Designing a nanobody against a bacteriocin immunity protein

Target, a bacteriocin immunity protein from Gammaproteobacteria (possibly one domain of it): MSNKSILERLLIEIKKYEAAPKDRDEFAARFTSAIEALEAIPYSVLQESRDWQYRIEMEGYFNEEGFESENEVVIPKLKNWVRDLIQKYS

Starting binder, a nanobody (VHH): EVQLLESGGGLVQPGGSLRLSCAASGFAFSSSPMSWVRQAPGKGPEWVSGIFPEGDETYYAASVKGRFTISRDNSKNTLYLQMNSLRAEDTAVYYCARIRLHGGKFTFDPRGQGTLVTVSS

The two are predicted to dock like this:
């Protein structure tokens, strides 16, 4: 599977999660697995993906604990990051 | 050594405002999510607010949302809590804490003495 196909499929999964957030740990794991499946990418992209995994997990934790968010930005920024990867590594 | 030093507490009338500060050292503050936790006399700890490392996402307990604002200045290794429209039930010792992820669980790691906020007529 090409980098483009992997990343386009990932973007669809991110949009699904955004529309109906559930099973955050499973979503975070699928996100990380997709990035790890890419070929010929810099190590810094893998490092960034782990930072994104941490952010996804933390946002979900606060939501599950009943804290009220004032400005949830993780998923919109994640979509942009993936779009940038499609542009650079497809 | 991780150090957290809270300040800015005091005696204030209901409806008043206070700004709390937390000076941090001994860890990578700009990479750490941070929180405020409070403990009223004779009660257990209560989560107040949390903030992402970049300061771009913030969270509040329902009891304080709309009245309190958490913020951070990563260049000064400092966490803040702006408290407006204070009520008697906000009376507590306020602690800043790191949020740690360990073994798939998030925990709060307060290390300071706290700062006392008293809201009284």
């Amino acid at each position: 599977m090409s980098n483009k196909s992997i990343l386009e499929r990932l973007l669809i999964e991110i949009k699904k999660y955004e529309a109906a957030p559930k099973d955050r740990d499973e979503f975070a794991a699928r996100f990380t697995s997709a990035i790890e499946a890419l070929e010929a990418i810099p190590y810094s992209v893998l490092q960034e993906s782990r930072d994104w995994q941490y952010r996804i997990e933390m946002e979900g934790y606060f939501n599950e604990e009943g804290f009220e968010s004032e400005n949830e930005v993780v998923i919109p920024k994640l979509k942009n990051w993936v779009r940038d990867l499609i542009q650079k590594y497809s | 050594e991780v150090q957290l030093l809270e300040s800015g507490g005091g005696l204030v009338q209901p409806g008043g405002s206070l700004r709390l500060s937390c000076a941090a050292s001994g860890f990578a503050f700009s990479s750490s999510p941070m929180s405020w936790v409070r403990q009223a006399p004779g009660k257990g700890p209560e989560w107040v607010s949390g903030i992402f490392p970049e300061g771009d996402e913030t969270y509040y307990a329902a009891s304080v949302k709309g009245r309190f604002t958490i913020s951070r200045d990563n260049s000064k290794n400092t966490l803040y809590l702006q408290m407006n429209s204070l009520r008697a039930e906000d009376t507590a010792v306020y602690y800043c804490a790191r949020i740690r992820l360990h073994g798939g669980k998030f925990t709060f790691d307060p290390r300071g003495q706290g700062t006392l906020v008293t809201v009284s007529s």

The target site has a helical face bearing Tyr54, Arg55, Met58, Tyr61 and Phe62, then an acidic loop containing Phe67, and a patch formed by Val73, Val74 and Lys77. The nanobody meets it with CDR1 (position 33), CDR2 (50 to 59), CDR3 (99 to 106) and nearby framework residues. Numbering is sequential along each chain and follows no antibody scheme.

All structures and effects on binding here are computed predictions, not laboratory measurements. Each mutant carries substitutions in the binder and is compared with its parent, the best design so far, called the incumbent.

1. Q: Binder Phe52 rests against target Arg55, Met58, Glu59, Phe62 and Val74. What does F52L do?
A: It is predicted to destabilize the complex, so the starting design stays. No reliable binding arrangement emerges, but leucine probably cannot cover the surface that the flat ring spans.

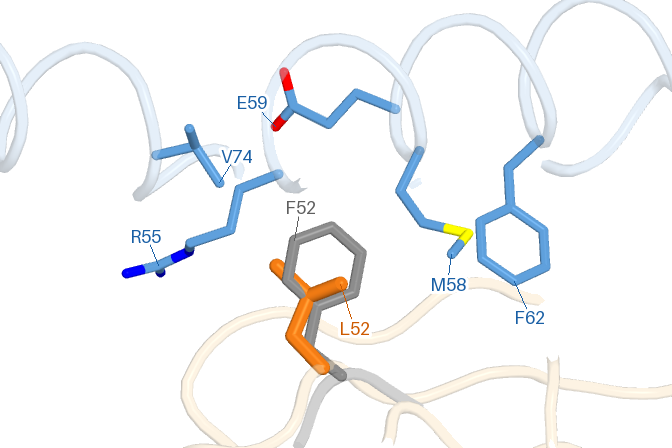
F52L near target Arg55, Met58 and Phe62, with the old side chain gray, the new one orange and target residues blue. These views use one predicted model apiece and draw its polar contacts as dashes; the discussion ignores those that don't recur across predictions.

2. Q: Binder Glu57 lies near target Glu59 and Glu72 and hydrogen-bonds to the Val73 backbone. Binder Phe106 touches target Tyr54, Glu57, Met58 and Tyr61. How does E57I/F106A fare?
A: Predicted stability is about unchanged, and the incumbent stays. Ile57 meets target Val73 and Val74, while Ala106 keeps only Tyr61. Relief of charge repulsion may offset the loss of the ring.

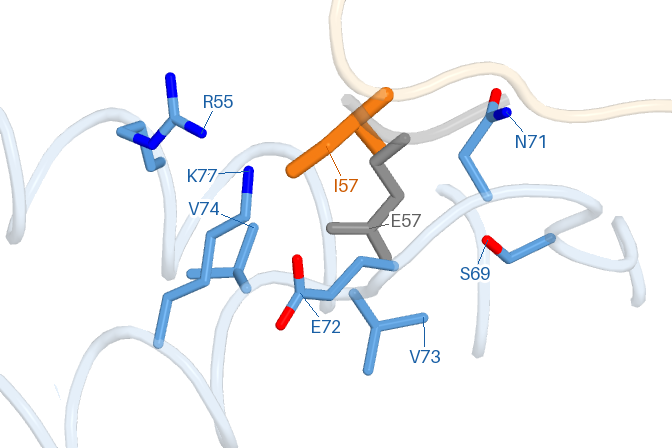
E57I near target Glu72, Val73 and Val74.

3. Q: Binder Phe52 sits by target Met58, and binder Tyr59 contacts target Glu59, Phe62, Phe67 and Ser69. What follows from F52W/Y59Q?
A: The pair is predicted to destabilize the complex and is dropped. Without a dependable model of the contacts, crowding by tryptophan and loss of the tyrosine ring are both plausible causes.

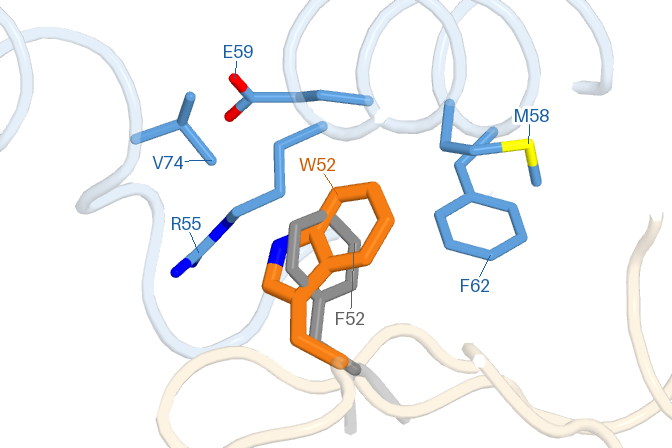
F52W near target Arg55, Met58 and Val74.

4. Q: Binder Asp56 forms a salt bridge with target Lys77 and contacts Asn71 and Val73, while binder Ile99 touches target Phe62. What about D56S/I99W?
A: This mutant is predicted to destabilize the complex and is set aside. Its placement is uncertain, so either the missing charge or the added bulk could be responsible.

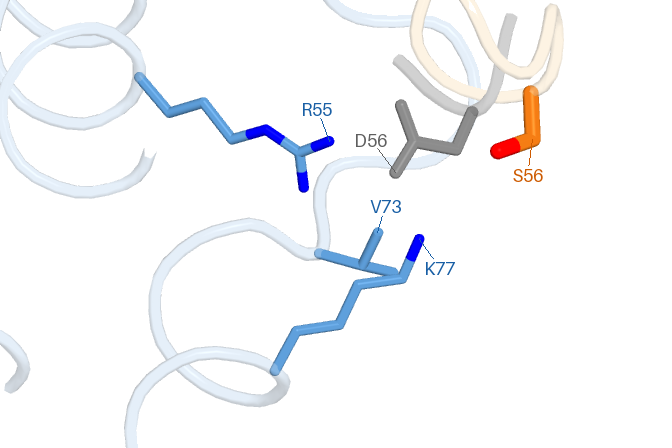
D56S near target Val73 and Lys77.

5. Q: Binder Gly50 only grazes target Phe62. What happens with G50P?
A: It is predicted to stabilize the complex and becomes the incumbent. Pro50 lies against target Phe62 and Phe67, and binder Trp47 shifts from target Tyr61 and Glu65 to Phe62. Proline likely fills a small nonpolar gap and may also stiffen the backbone.

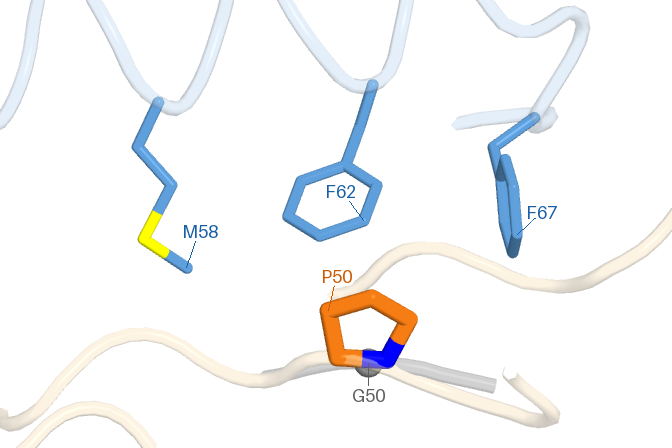
G50P near target Phe62 and Phe67.

6. Q: Binder Pro33 touches target Tyr54 and Met58, and binder Asp56 pairs with target Lys77. How does P33V/D56M compare?
A: It is predicted to destabilize the complex greatly and is discarded. No trustworthy structure results. Methionine cannot keep the salt bridge, and branched valine may fit poorly against the helix.

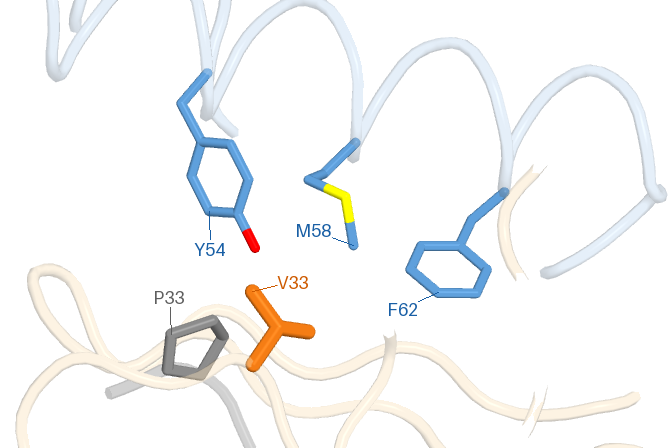
P33V near target Tyr54 and Met58.

7. Q: Binder Phe52 contacts target Arg55, Met58, Glu59 and Val74, and binder Leu101 touches target Tyr54. What does F52W/L101D do?
A: The incumbent stays, as the pair is predicted to destabilize the complex. Trp52 gains target Tyr54 but leaves Glu59 and Val74. Asp101 still touches target Tyr54 but lies near its Glu57. Both the displaced ring and charge repulsion may contribute.

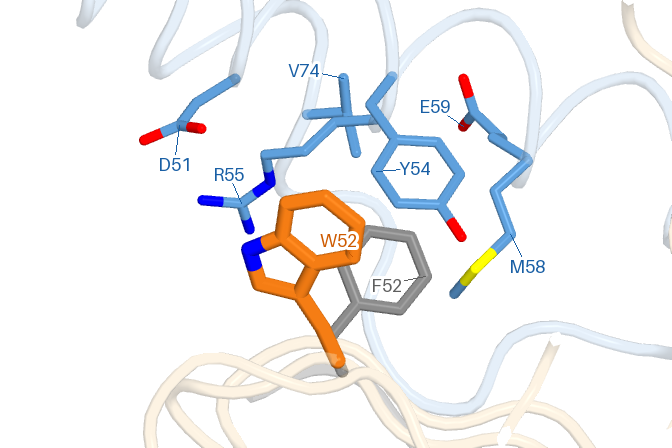
F52W near target Tyr54, Arg55 and Met58.

8. Q: Binder Pro33 rests on target Tyr54 and Met58, while binder Glu57 hydrogen-bonds to the target backbone at Val73 and Val74. What comes of P33V/E57D?
A: It is predicted to destabilize the complex severely and is not kept. The contacts cannot be assigned reliably. Aspartate retains the charge with less reach, and the P33V shared with mutant 6 is also a suspect.

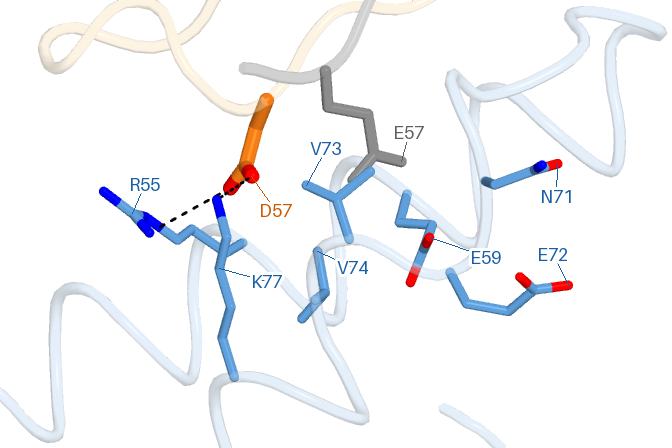
E57D near target Glu59, Val73 and Val74.

9. Q: Binder Glu57 sits near the like-charged target Glu59, and binder Lys105 has no steady target contact. How does E57I/K105E fare?
A: The pair is predicted to stabilize the complex, and both substitutions carry forward. Ile57 nestles against target Glu72, Val73, Val74 and Lys77, while Glu105 finds no consistent partner. A nonpolar side chain probably suits these valines better than an acid, though a contribution from K105E cannot be excluded.

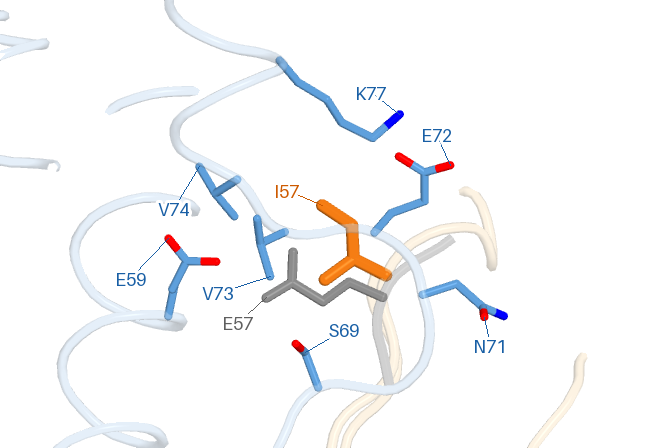
E57I near target Glu72, Val73, Val74 and Lys77.

10. Q: Binder Ile51 has only marginal contact with target Met58, and binder Glu54 forms a salt bridge with target Arg55. What about I51A/E54S?
A: This mutant is predicted to destabilize the complex greatly, so the incumbent stays. Ala51 remains peripheral and Ser54 merely brushes target Arg55, which now pairs with binder Asp56. That bridge may be a poor replacement, or alanine may weaken the internal support of CDR2.

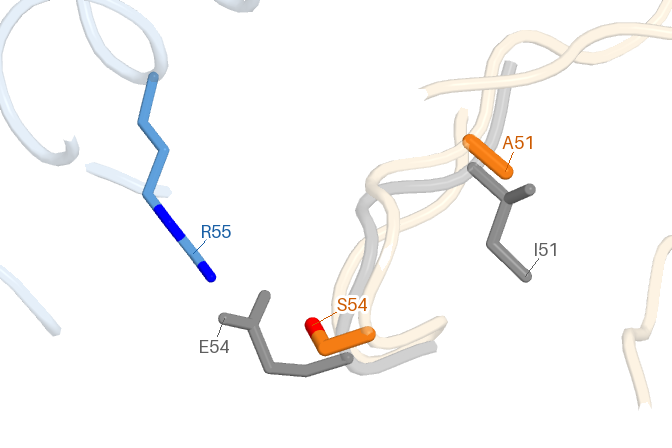
I51A/E54S with target Arg55.

11. Q: Binder Pro33 touches target Tyr54 and Met58. Binder Tyr59 hydrogen-bonds to target Glu59 and contacts Phe62, Phe67 and Ser69. What follows from P33Y/Y59L?
A: It is predicted to stabilize the complex and becomes the incumbent. Tyr33 adds target Arg55 to proline's partners, while Leu59 keeps only target Phe67. The new ring may cover the helix well enough to outweigh those losses, but neither substitution is tested alone.

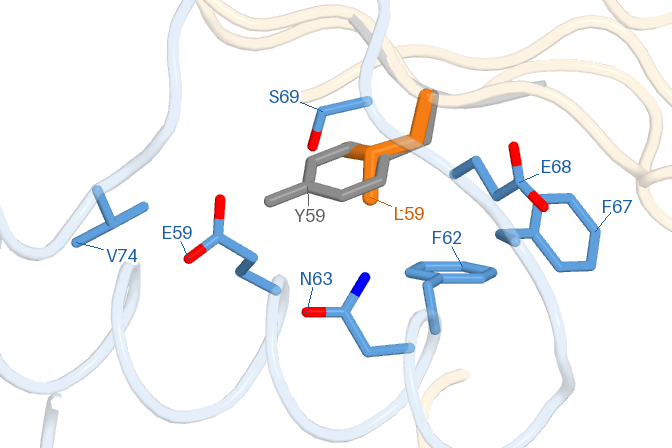
Y59L near target Glu59, Phe62 and Phe67.

12. Q: Binder Tyr33 lies on target Tyr54, Arg55 and Met58, and binder Pro50 on target Phe62 and Phe67. What does Y33V/P50M do?
A: It is predicted to destabilize the complex sharply and is dropped. Val33 lacks the contact with target Arg55, Met50 retains both phenylalanines, and binder Leu101 leaves target Tyr54. Losing the aromatic ring, proline's rigidity or both may explain this.

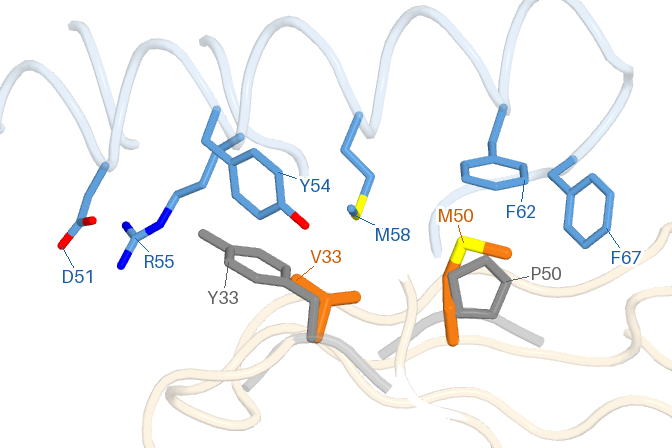
Y33V/P50M near target Tyr54, Arg55, Phe62 and Phe67.

13. Q: Binder Leu101 touches target Tyr54, while binder Phe106 covers target Tyr54, Glu57, Met58 and Tyr61. How does L101M/F106A compare?
A: Predicted to stabilize the complex, it becomes the incumbent. Met101 takes over the ring's partners and makes a backbone hydrogen bond to target Tyr54. Ala106 meets target Tyr61 and Phe62, and binder Glu105 reaches Tyr61. Alanine seemingly makes room for flexible methionine to lie along the helix.

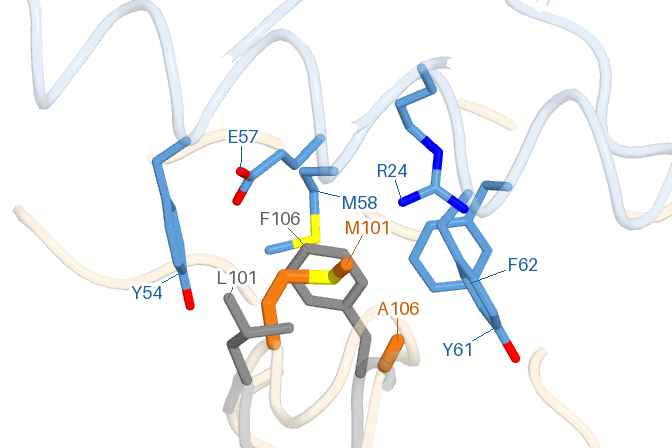
L101M/F106A near target Tyr54, Glu57, Met58 and Tyr61.

14. Q: Binder Phe52 contacts target Arg55, Met58, Glu59 and Val74, and binder Met101 spans target Tyr54 to Tyr61. What happens with F52V/M101I?
A: The pair is predicted to destabilize the complex and is not kept. Val52 scarcely reaches target Met58, and Ile101 loses target Glu57 and Tyr61. These branched side chains are probably too short.

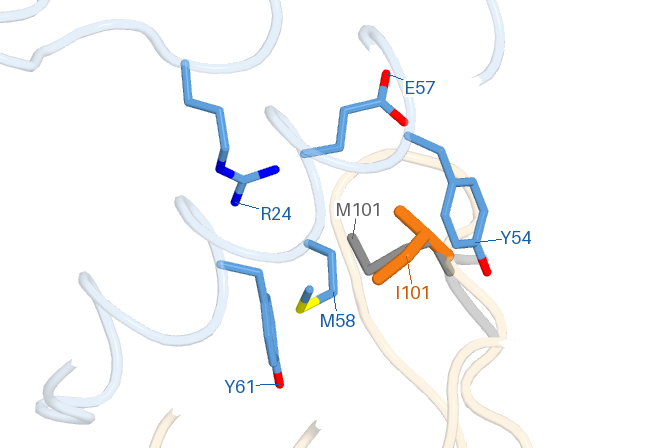
M101I near target Tyr54, Glu57, Met58 and Tyr61.

15. Q: In the incumbent, binder Tyr33 touches target Tyr54 and Met58. What does Y33M do?
A: It is predicted to destabilize the complex greatly, so tyrosine stays. Met33 keeps both partners and adds target Phe62, but binder Phe52 loses target Met58 and binder Met101 loses target Tyr54. The ring may help organize its neighbors.

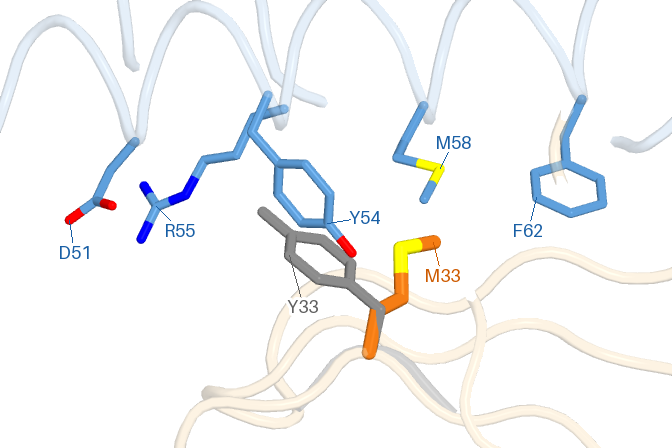
Y33M near target Tyr54, Met58 and Phe62.

16. Q: With binder Tyr33 still against target Tyr54 and Met58, what does Y33F do?
A: It is predicted to leave stability about the same, and the incumbent is retained. Phe33 contacts target Tyr54, Arg55 and Met58, suggesting that the ring matters more than the hydroxyl.

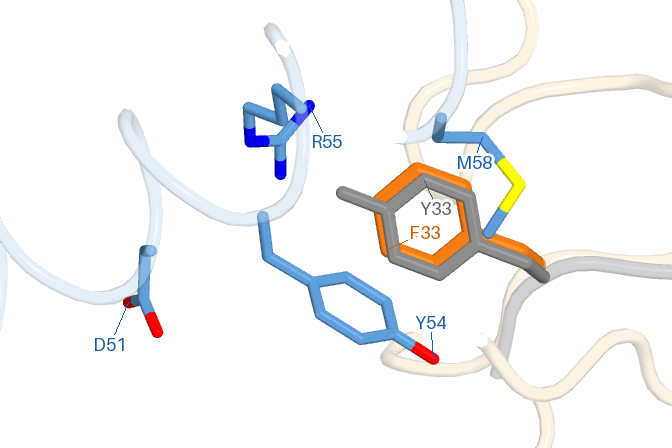
Y33F near target Tyr54, Arg55 and Met58.

The best design overall is mutant 13. Its accumulated substitutions, P33Y/G50P/E57I/Y59L/L101M/K105E/F106A, are predicted to stabilize the complex greatly relative to the start, and its interface is modelled with confidence.

Final sequence: EVQLLESGGGLVQPGGSLRLSCAASGFAFSSSYMSWVRQAPGKGPEWVSPIFPEGDITLYAASVKGRFTISRDNSKNTLYLQMNSLRAEDTAVYYCARIRMHGGEATFDPRGQGTLVTVSS

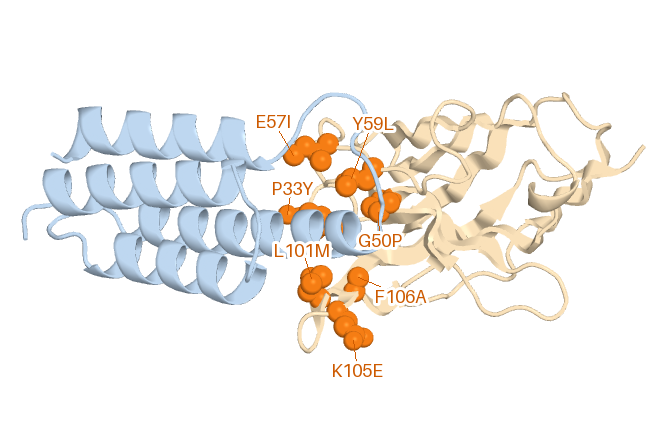
The final complex, with the target pale blue, the binder pale orange and side chains that differ from the start as orange spheres.

Against this target, the predictions favor aromatic rings over the helix around Met58: tyrosine or phenylalanine at binder position 33, and phenylalanine at 52. They favor compact Pro50 against target Phe62 and Phe67. With less certainty, because these arrive in pairs, they also favor nonpolar Ile57 at the target's valines, Leu59 by its Phe67, and long Met101 with small Ala106 along the helix. Around this core, the best model retains salt bridges from binder Glu54, Asp56 and Lys65 to target Arg55, Lys77 and Glu68, respectively, and backbone hydrogen bonds from binder Thr58 and Tyr60 to the target loop.

The predictions argue against methionine at binder position 33 and leucine at 52. Paired substitutions also suggest avoiding valine at 33, valine or tryptophan at 52, an acid at 101 beside target Glu57, and removal of the acids at binder positions 54 and 56.